# Recognizing a Proteus HNH protein with an antibody Fv

A binder at this site must fit small, nonpolar side chains and exposed backbone while accommodating the acidic and basic groups around them. The surface, part loop and part helix, belongs to an HNH endonuclease signature motif containing protein from Proteus.

Target sequence: MGIKISPMKKLKVFNKTKGECSYCGAILNKGNFVIDHVHPRARGGDNNIDNLLPSCYSCNLSKGAKSLRQFRRMCAFKETFHTSLFNQPQVDYLFENDLAVNMGVDMNFIFHFENMGVTHETI

Starting Fv: VH: EVQLVQSGPEVKKPGASIKVSCRASGYTFTRPISTWVRQAPGQGLEWMGWINFDSGVTNSAQKFQGRVTMTTDTSTSTAYMEVRSLRSDDTAVYYCARGGPEQFGYRSLQYWGQGTLVTVSS VL: DIVMTQSPLSLPVTLGQPASISCRSSRGLVNMHGITLLNWFQQRPGQSPRRLIHNASNRDSGVPDRFSGSGSRTDFTLKISRVEAEDVGVYYCMQSFGSPQTFGQGTKVEIK

A model of the two together, with the target as the first chain:
């Protein structure tokens, strides 16, 4: 099986968010954008179109191998505190125990692609 | 200085189409989004959609999908918006607008054309 | 769709007095970079809209300093510290955060 994403599929990914970064909404270049695996390849994510979102380089780098849930939690924390004071396991603990809201974290944080009504399929 | 100059007013019959032009001057192409907004007489502002000059991608409000086509001519820095199958409730002033230089300002509509009155009557 | 709700819809004001216009969004307008994608426009009678404020609080070049914007996440305010005759018109908030982009209903400011 080929593991590369075809030019046609890459264009389909670009168009999912109308050529804007799925996370921050920055305008993307059609020939130079990053394809983000929502479920990361390091965690078994595939190249199905439903698992692919277009991203700017900065957002892709920030997400890394995080799940979408982990990335959302970190972004909500960073939005509240400007800089992250906690690693991912600590942030996950605070969310899982309903403590994040008491720290003033926006529990309704959503990404740009969600504002556009773009969905992704989870396993 | 940025200027957006639109085509002149038009009177159309129901079922016809209208193509409004918007020529930009003094505008840098780092902000490639051209946005269209309309205003029916005595009513508020209604977002219609935008086109990206660089990618050719369009985004339009659901009520206009299938009836509205946005295009560009980069050689003349001109955006076009066409509304087909005109109805009397399409009577409005149609504006083009472009974003400002601020971060994430490409859809924030700093610059506006003078507006184009389109009247649809029998 | 993000709903933008303005209050009041009609605002009669005495010359020289302050005016305050509220705009509420159905969700937060702050992106992941901390930018609030909320804009204020003035439309004088017979004219095109003019942007006054971008990013909720940043006054555009050439806009008099009697105009100010404030607010956070979902609740926004445009203030005119001392209304002048030239301030008559309709004021709109607009979000550029989501898709579609949406305007408030407008607030008509007039001299009583």
């Amino acid at each position: 099986m080929g593991i590369k994403i075809s030019p046609m599929k890459k264009l389909k990914v670009f168009n999912k968010t109308k050529g804007e970064c799925s996370y921050c909404g920055a305008i993307l270049n059609k020939g130079n954008f990053v394809i983000d695996h929502v479920h990361p390849r390091a965690r078994g994510g595939d190249n199905n179109i439903d698992n692919l979102l277009p991203s700017c380089y900065s957002c892709n780098l920030s997400k890394g191998a995080k799940s979408l849930r982990q990335f959302r939690r970190m972004c909500a924390f960073k939005e509240t505190f400007h800089t992250s004071l906690f690693n991912q396991p600590q942030v996950d603990y605070l969310f899982e125990n309903d403590l994040a809201v008491n720290m003033g974290v926006d529990m309704n944080f959503i990404f740009h692609f969600e504002n556009m009504g773009v969905t992704h399929e989870t396993i | 200085e940025v200027q957006l100059v639109q085509s002149g007013p038009e009177v159309k019959k129901p079922g016809a189409s209208i193509k409004v032009s918007c020529r930009a001057s003094g505008y840098t192409f780092t902000r490639p989004i051209s946005t269209w907004v309309r205003q029916a007489p005595g009513q508020g502002l209604e977002w219609m959609g935008w086109i990206n000059f660089d990618s050719g991608v369009t985004n339009s409000a659901q009520k206009f999908q299938g009836r509205v086509t946005m295009t560009t001519d980069t050689s003349t820095s001109t955006a076009y918006m066409e509304v087909r199958s005109l109805r009397s409730d399409d009577t409005a002033v149609y504006y083009c607008a472009r974003g400002g230089p601020e971060q994430f300002g490409y859809r924030s509509l700093q610059y506006w054309g003078q507006g184009t009155l389109v009247t649809v009557s029998s | 769709d993000i709903v933008m709700t303005q209050s009041p819809l009609s605002l009669p004001v005495t010359l020289g007095q302050p005016a305050s216009i509220s705009c509420r969004s159905s969700r937060g307008l702050v992106n992941m970079h901390g930018i609030t994608l909320l804009n204020w426009f003035q439309q004088r009678p017979g004219q095109s809209p003019r942007r006054l404020i971008h990013n909720a609080s940043n006054r555009d070049s050439g806009v008099p300093d009697r105009f100010s914007g404030s607010g956070s996440r979902t609740d926004f305010t445009l203030k005119i510290s001392r209304v002048e005759a030239e301030d008559v018109g309709v004021y709109y908030c607009m979000q550029s955060f989501g898709s579609p982009q949406t305007f408030g209903q407008g607030t008509k400011v007039e001299i009583k």

All structures and binding effects described here are computed, not measured. Binder residues carry HC for the heavy chain or LC for the light chain, and unprefixed residues belong to the target. Numbering is sequential along each chain. Each mutant is built on, and compared with, the best design so far, called the incumbent.

## 1. An acid in CDR-H3

HC Y106->E leaves predicted affinity about unchanged. The tyrosine hydrogen-bonds to the backbone of G25 and A26 and lies against A26 and I27, whereas glutamate keeps only the I27 contact. Hydrogen bonds shift elsewhere: HC N59 replaces HC T58 as the partner of K18, and LC R27 reaches N115. The tyrosine's backbone bonds appear dispensable, and the starting design remains the incumbent.

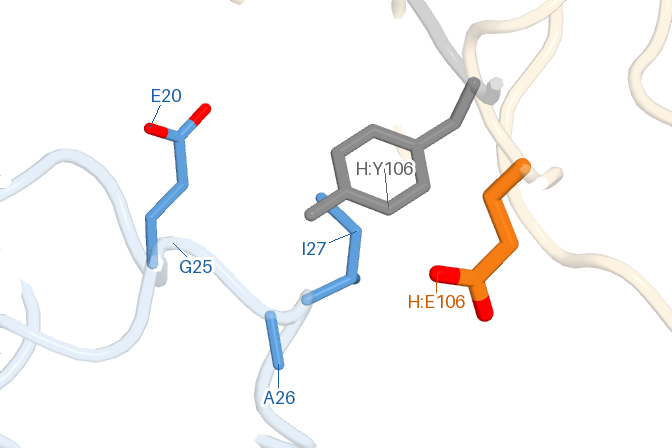
HC Y106->E near E20, G25, A26 and I27, with the old side chain gray, the new one orange and target residues blue. These views use one predicted model apiece and draw its polar contacts as dashes; some don't hold up in repeat predictions, and the text doesn't count them.

## 2. CDR-H2 and CDR-H3

The mutant with HC V57->R + HC Q110->A is predicted to bind far more weakly than the incumbent. HC V57 rests against K18, while HC Q110 has no consistent partner. Arginine beside a lysine could be repelled, but the mutant cannot be placed reliably enough to confirm this.

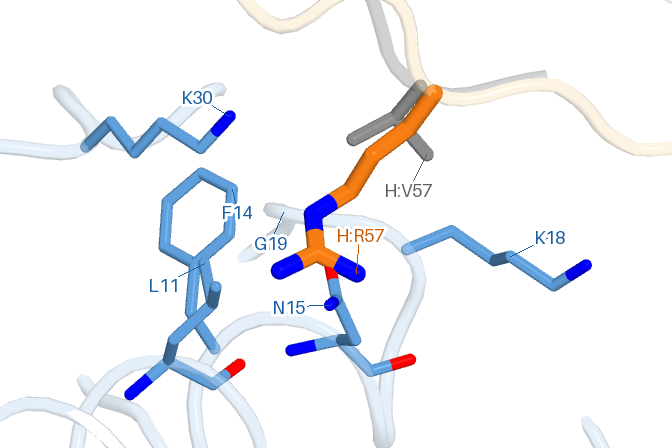
HC V57->R overlaid on the earlier pose, with F14, N15, K18 and K30.

## 3. Aromatics in CDR-H1 and CDR-L1

With HC P32->F + LC N31->Y, predicted binding falls sharply. In the incumbent, HC P32 contacts I27, and LC N31 grazes C24 and E79. No dependable binding geometry emerges for the mutant. Either ring may be too bulky, and removing proline may also loosen its loop.

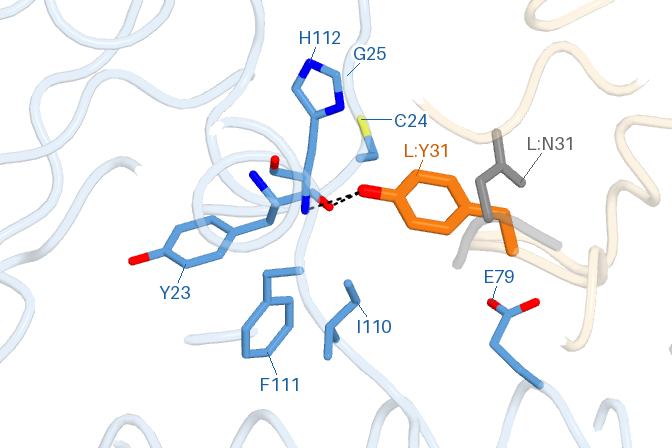
LC N31->Y with Y23, C24, E79 and F111.

## 4. Changes across both chains

HC P32->L + HC W50->I + HC N59->R + LC G98->A greatly lowers predicted affinity. The original residues meet I27 (HC P32), K18 (HC W50 and HC N59) and, marginally, N115 (LC G98). The mutant's placement is uncertain. Proline is again removed and arginine again introduced near K18, but neither change is isolated.

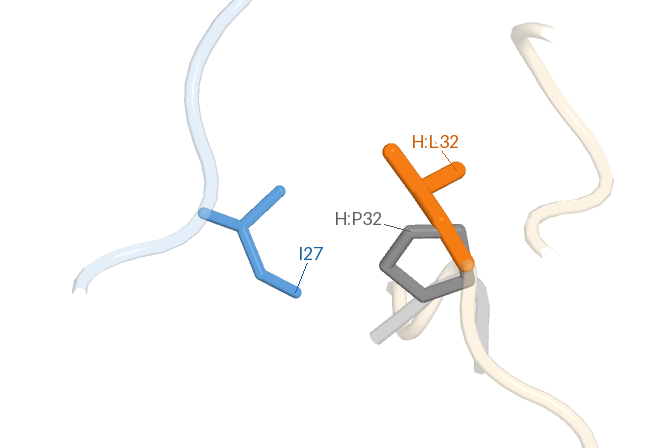
HC P32->L overlaid on the earlier pose, beside I27.

## 5. CDR-H2 and CDR-L1

The binder carrying HC T58->I + LC N31->K is predicted to be weaker than the incumbent. HC I58 only brushes K18, without the former backbone hydrogen bond. LC K31 forms no salt bridge with nearby E79, and framework residue LC R73 loses its own. LC H33 also leaves C24. Adding a cation near an acid may therefore disturb an existing pair without creating another.

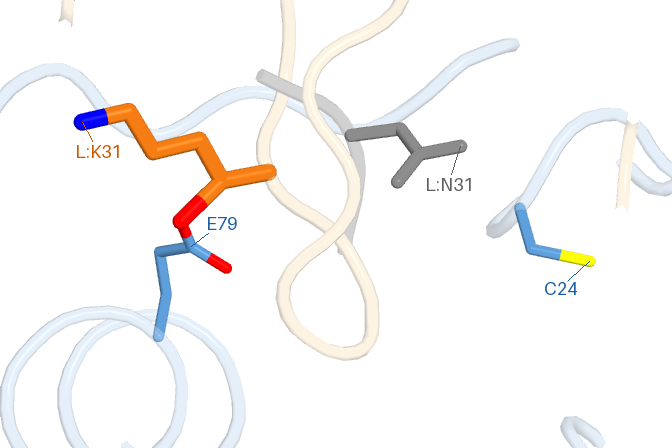
LC N31->K with C24 and E79.

## 6. CDR-H3 and CDR-L3

Predicted binding drops steeply with HC R107->W + LC F97->A. These mutations remove the arginine that forms a salt bridge with E20 and the ring that lies against N115. Either loss could matter, and the mutant has no trustworthy pose to distinguish them.

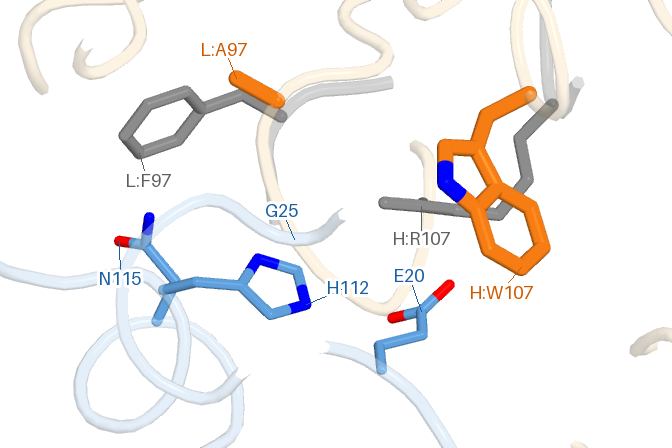
HC R107->W + LC F97->A overlaid on the earlier pose, with E20, G25, H112 and N115.

## 7. CDR-H3 and CDR-L1

HC Y106->H + LC H33->K raises predicted affinity. HC H106 retains I27 and exchanges the tyrosine's backbone bonds for a hydrogen bond to E20. LC K33 retains C24 and extends its amine to S58. Each thus keeps a packing contact while finding a new polar partner, a plausible source of the joint gain. Elsewhere, LC F97 gains a backbone hydrogen bond to N115, HC S55 loses one to K30, and LC V30 leaves E79. This mutant becomes the incumbent.

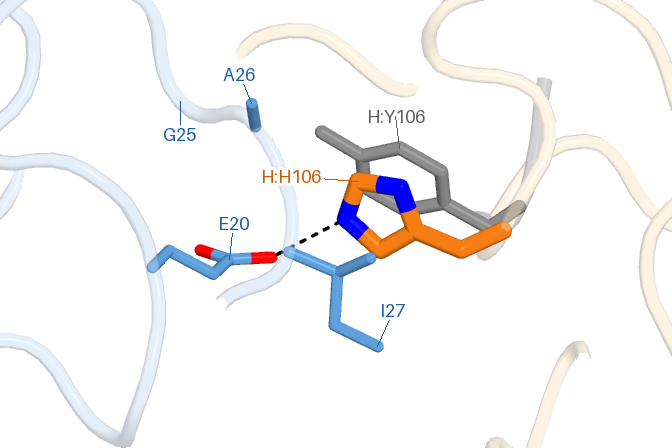
HC Y106->H with E20, G25, A26 and I27.

## 8. CDR-H2, CDR-H3 and CDR-L3

The mutant with HC T58->P + HC F104->D + LC G98->L + LC S99->A is a far weaker predicted binder. HC F104 covers C24, G25 and A26, but aspartate, short and costly to desolvate, makes no lasting contact. HC P58 loses the backbone bond to K18, LC A99 is disengaged, and HC H106 releases E20. New contacts, including LC L98 against N115, apparently cannot compensate.

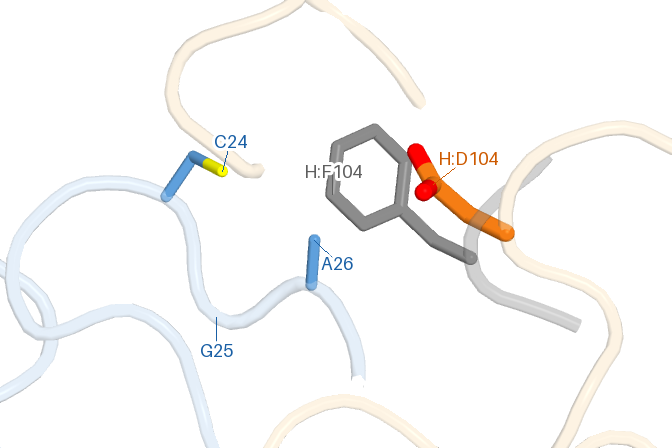
HC F104->D with C24, G25 and A26.

## 9. An aromatic in CDR-L3

With LC S99->Y, predicted binding goes up. Serine scarcely reaches N115, whereas tyrosine lies against E20 and M116 and hydrogen-bonds to E20. Its ring probably fills unused space while presenting a hydroxyl to the carboxylate. Meanwhile, the hydrogen bond to K18 passes from HC T58 to HC N59. This mutant is the new incumbent.

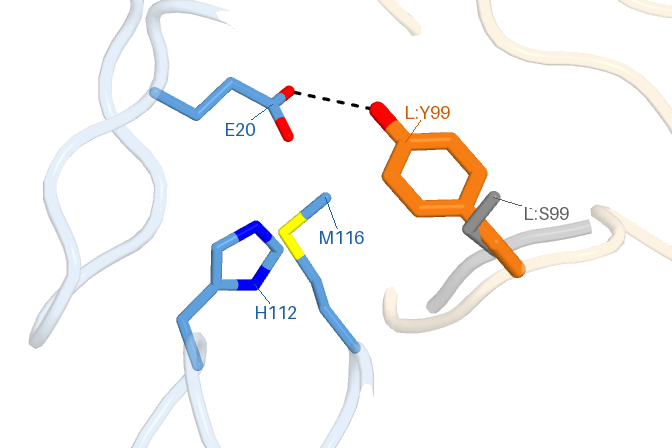
LC S99->Y with E20, H112 and M116.

## 10. An aliphatic residue at LC 99

LC Y99->L markedly lowers predicted affinity. Leucine cannot donate a side-chain hydrogen bond to E20, and the Fv adopts a different pose, with LC L99 against I110. The tyrosine's contacts may help fix the binder's orientation.

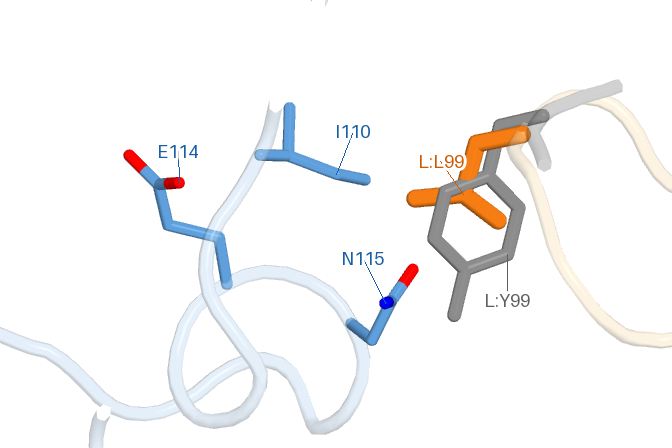
LC Y99->L, with the old binder overlaid on the new pose, near I110, E114 and N115.

## 11. An indole at LC 99

The binder with LC Y99->W is predicted to be far weaker than the incumbent. Tryptophan preserves the hydrogen bond to E20 and the packing against E20 and M116, although LC F97 loses its backbone bond to N115. The larger ring may strain the loop, but the contacts hardly explain so large a fall.

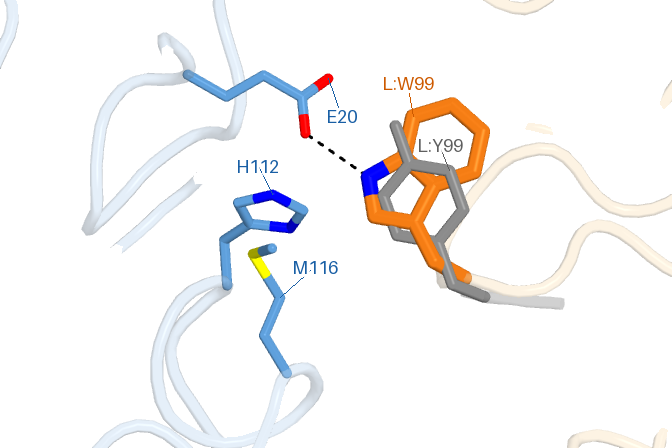
LC Y99->W with E20, H112 and M116.

## 12. Leucines in CDR-H3 and CDR-L3

Predicted binding goes down with HC R107->L + LC F97->L. The arginine's salt bridge to E20 and hydrogen bond to the G25 backbone disappear. In a changed pose, HC L107 lies against N115, while LC L97 keeps only its backbone bond to that residue. As in mutant 6, the charge and the ring are lost together, so their contributions cannot be separated.

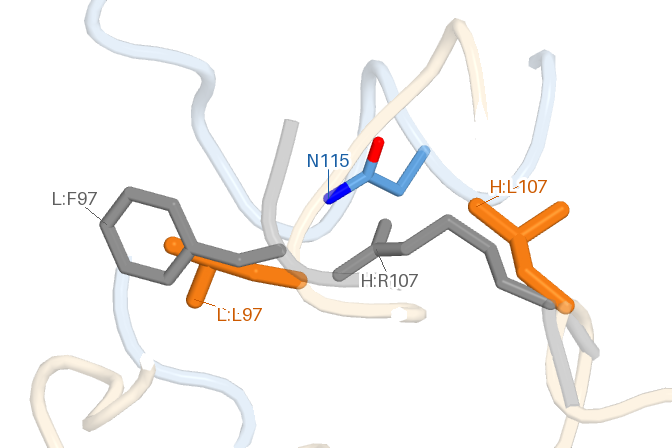
HC R107->L + LC F97->L, with the old binder overlaid on the new pose, beside N115.

## 13. CDR-H2 and CDR-H3

HC S55->R + HC F104->L substantially reduces predicted affinity. Serine sits against F14, which arginine only skims. HC L104 still covers G25 and A26 but misses C24. A branched side chain may fit this stretch less well than a flat ring, though the arginine could equally be responsible.

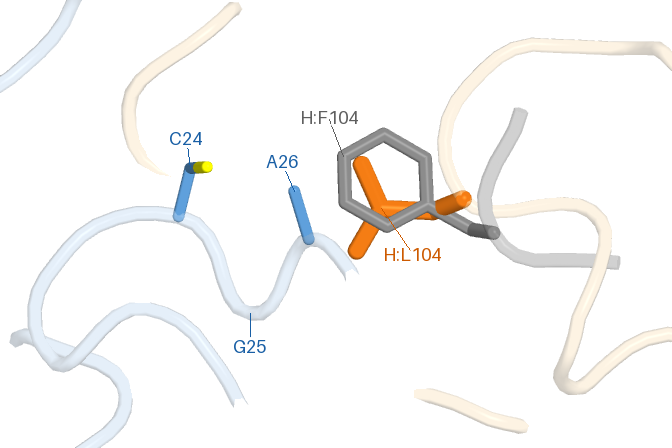
HC F104->L with C24, G25 and A26.

## 14. CDR-H1 and CDR-H3

The mutant with HC I33->V + HC F104->Y is predicted to bind comparably to the incumbent. The shorter valine nearly loses I27, while tyrosine covers C24, G25 and A26 as phenylalanine does. An aromatic ring at HC 104 seems to suffice, with or without a hydroxyl. The incumbent stays.

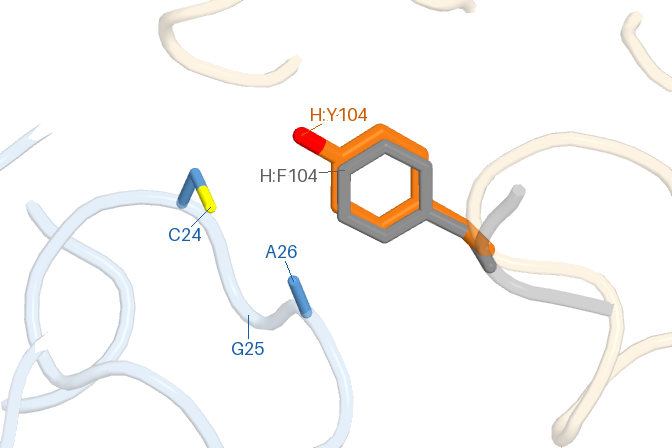
HC F104->Y with C24, G25 and A26.

## 15. CDR-H2, CDR-L1 and CDR-L3

With HC N52->Y + LC K33->H + LC Y99->S + LC P100->S, predicted binding falls greatly. The reversions at LC 33 and LC 99 remove hydrogen bonds to S58 and E20, though C24 and M116 remain in contact. HC Y52 engages E20, but HC H106 lets go of it, and HC I33 leaves I27. LC 100 stays clear of the target. Supplying E20 with a tyrosine from another loop does not appear to offset these losses.

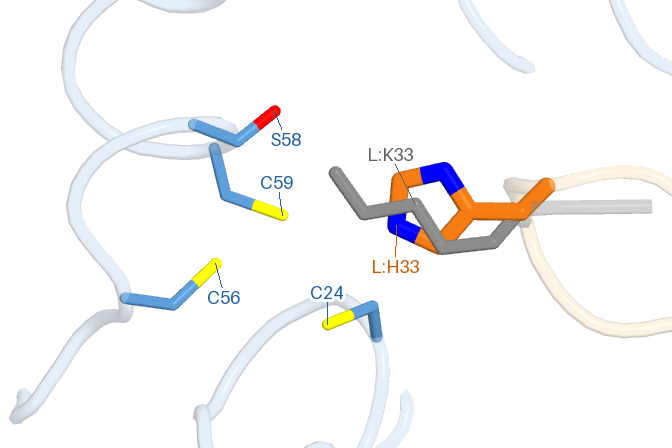
LC K33->H with C24, C56, S58 and C59.

## 16. Changes across both chains

HC N52->D + HC F104->Y + LC L37->F + LC F97->W increases predicted affinity. LC W97 keeps the phenylalanine's contacts with N115 and spreads onto C24, F111 and H112. HC Y104 preserves its predecessor's packing, HC D52 still only grazes I27, and LC F37 just reaches C24. Nearby, LC R27 gains a hydrogen bond to N115, while LC R73 loses its salt bridge to D106. The broad indole is the likeliest contributor, though it is not tested alone. This mutant becomes the incumbent.

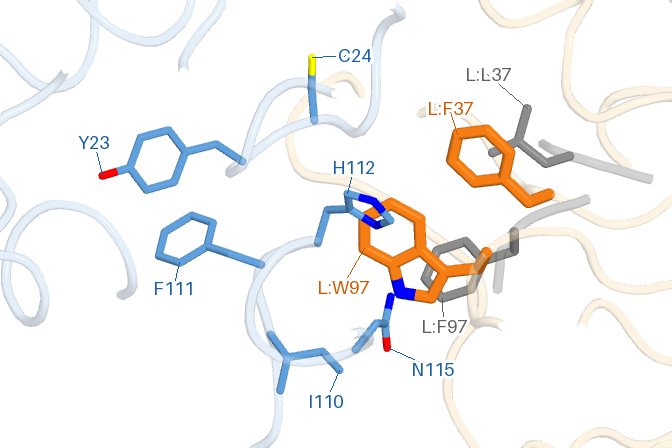
LC F97->W + LC L37->F with Y23, C24, F111, H112 and N115.

## What the target favors

Mutant 16, which also carries the mutations of mutants 7 and 9, is the best design overall. It has a confidently modelled interface and is predicted to bind far better than the start.

Final Fv: VH: EVQLVQSGPEVKKPGASIKVSCRASGYTFTRPISTWVRQAPGQGLEWMGWIDFDSGVTNSAQKFQGRVTMTTDTSTSTAYMEVRSLRSDDTAVYYCARGGPEQYGHRSLQYWGQGTLVTVSS VL: DIVMTQSPLSLPVTLGQPASISCRSSRGLVNMKGITFLNWFQQRPGQSPRRLIHNASNRDSGVPDRFSGSGSRTDFTLKISRVEAEDVGVYYCMQSWGYPQTFGQGTKVEIK

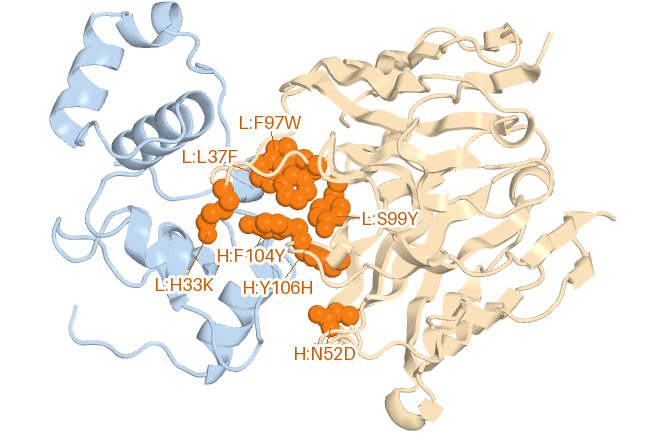
The final complex, with the target pale blue, the binder pale orange and side chains that differ from the start as orange spheres.

The predictions favor nonpolar cover around C24: phenylalanine or tyrosine at HC 104, tryptophan at LC 97, and LC M32 among Y23, C24, C59, F71, C75 and F109. Around E20 they favor a cation at HC 107 and donors at HC 106 and LC 99. HC 106 tolerates several residues, whereas tyrosine outperforms every alternative tried at LC 99. LC K33 reaches S58, LC R73 pairs with E79, and HC R31 and HC I33 cover I27.

The predictions disfavor leucine or tryptophan at LC 99. With less certainty, because the mutations come in groups, they also argue against removing HC P32 or HC R107, shrinking the rings at HC 104 or LC 97, enlarging LC N31, and placing arginine in CDR-H2 near K18 and K30.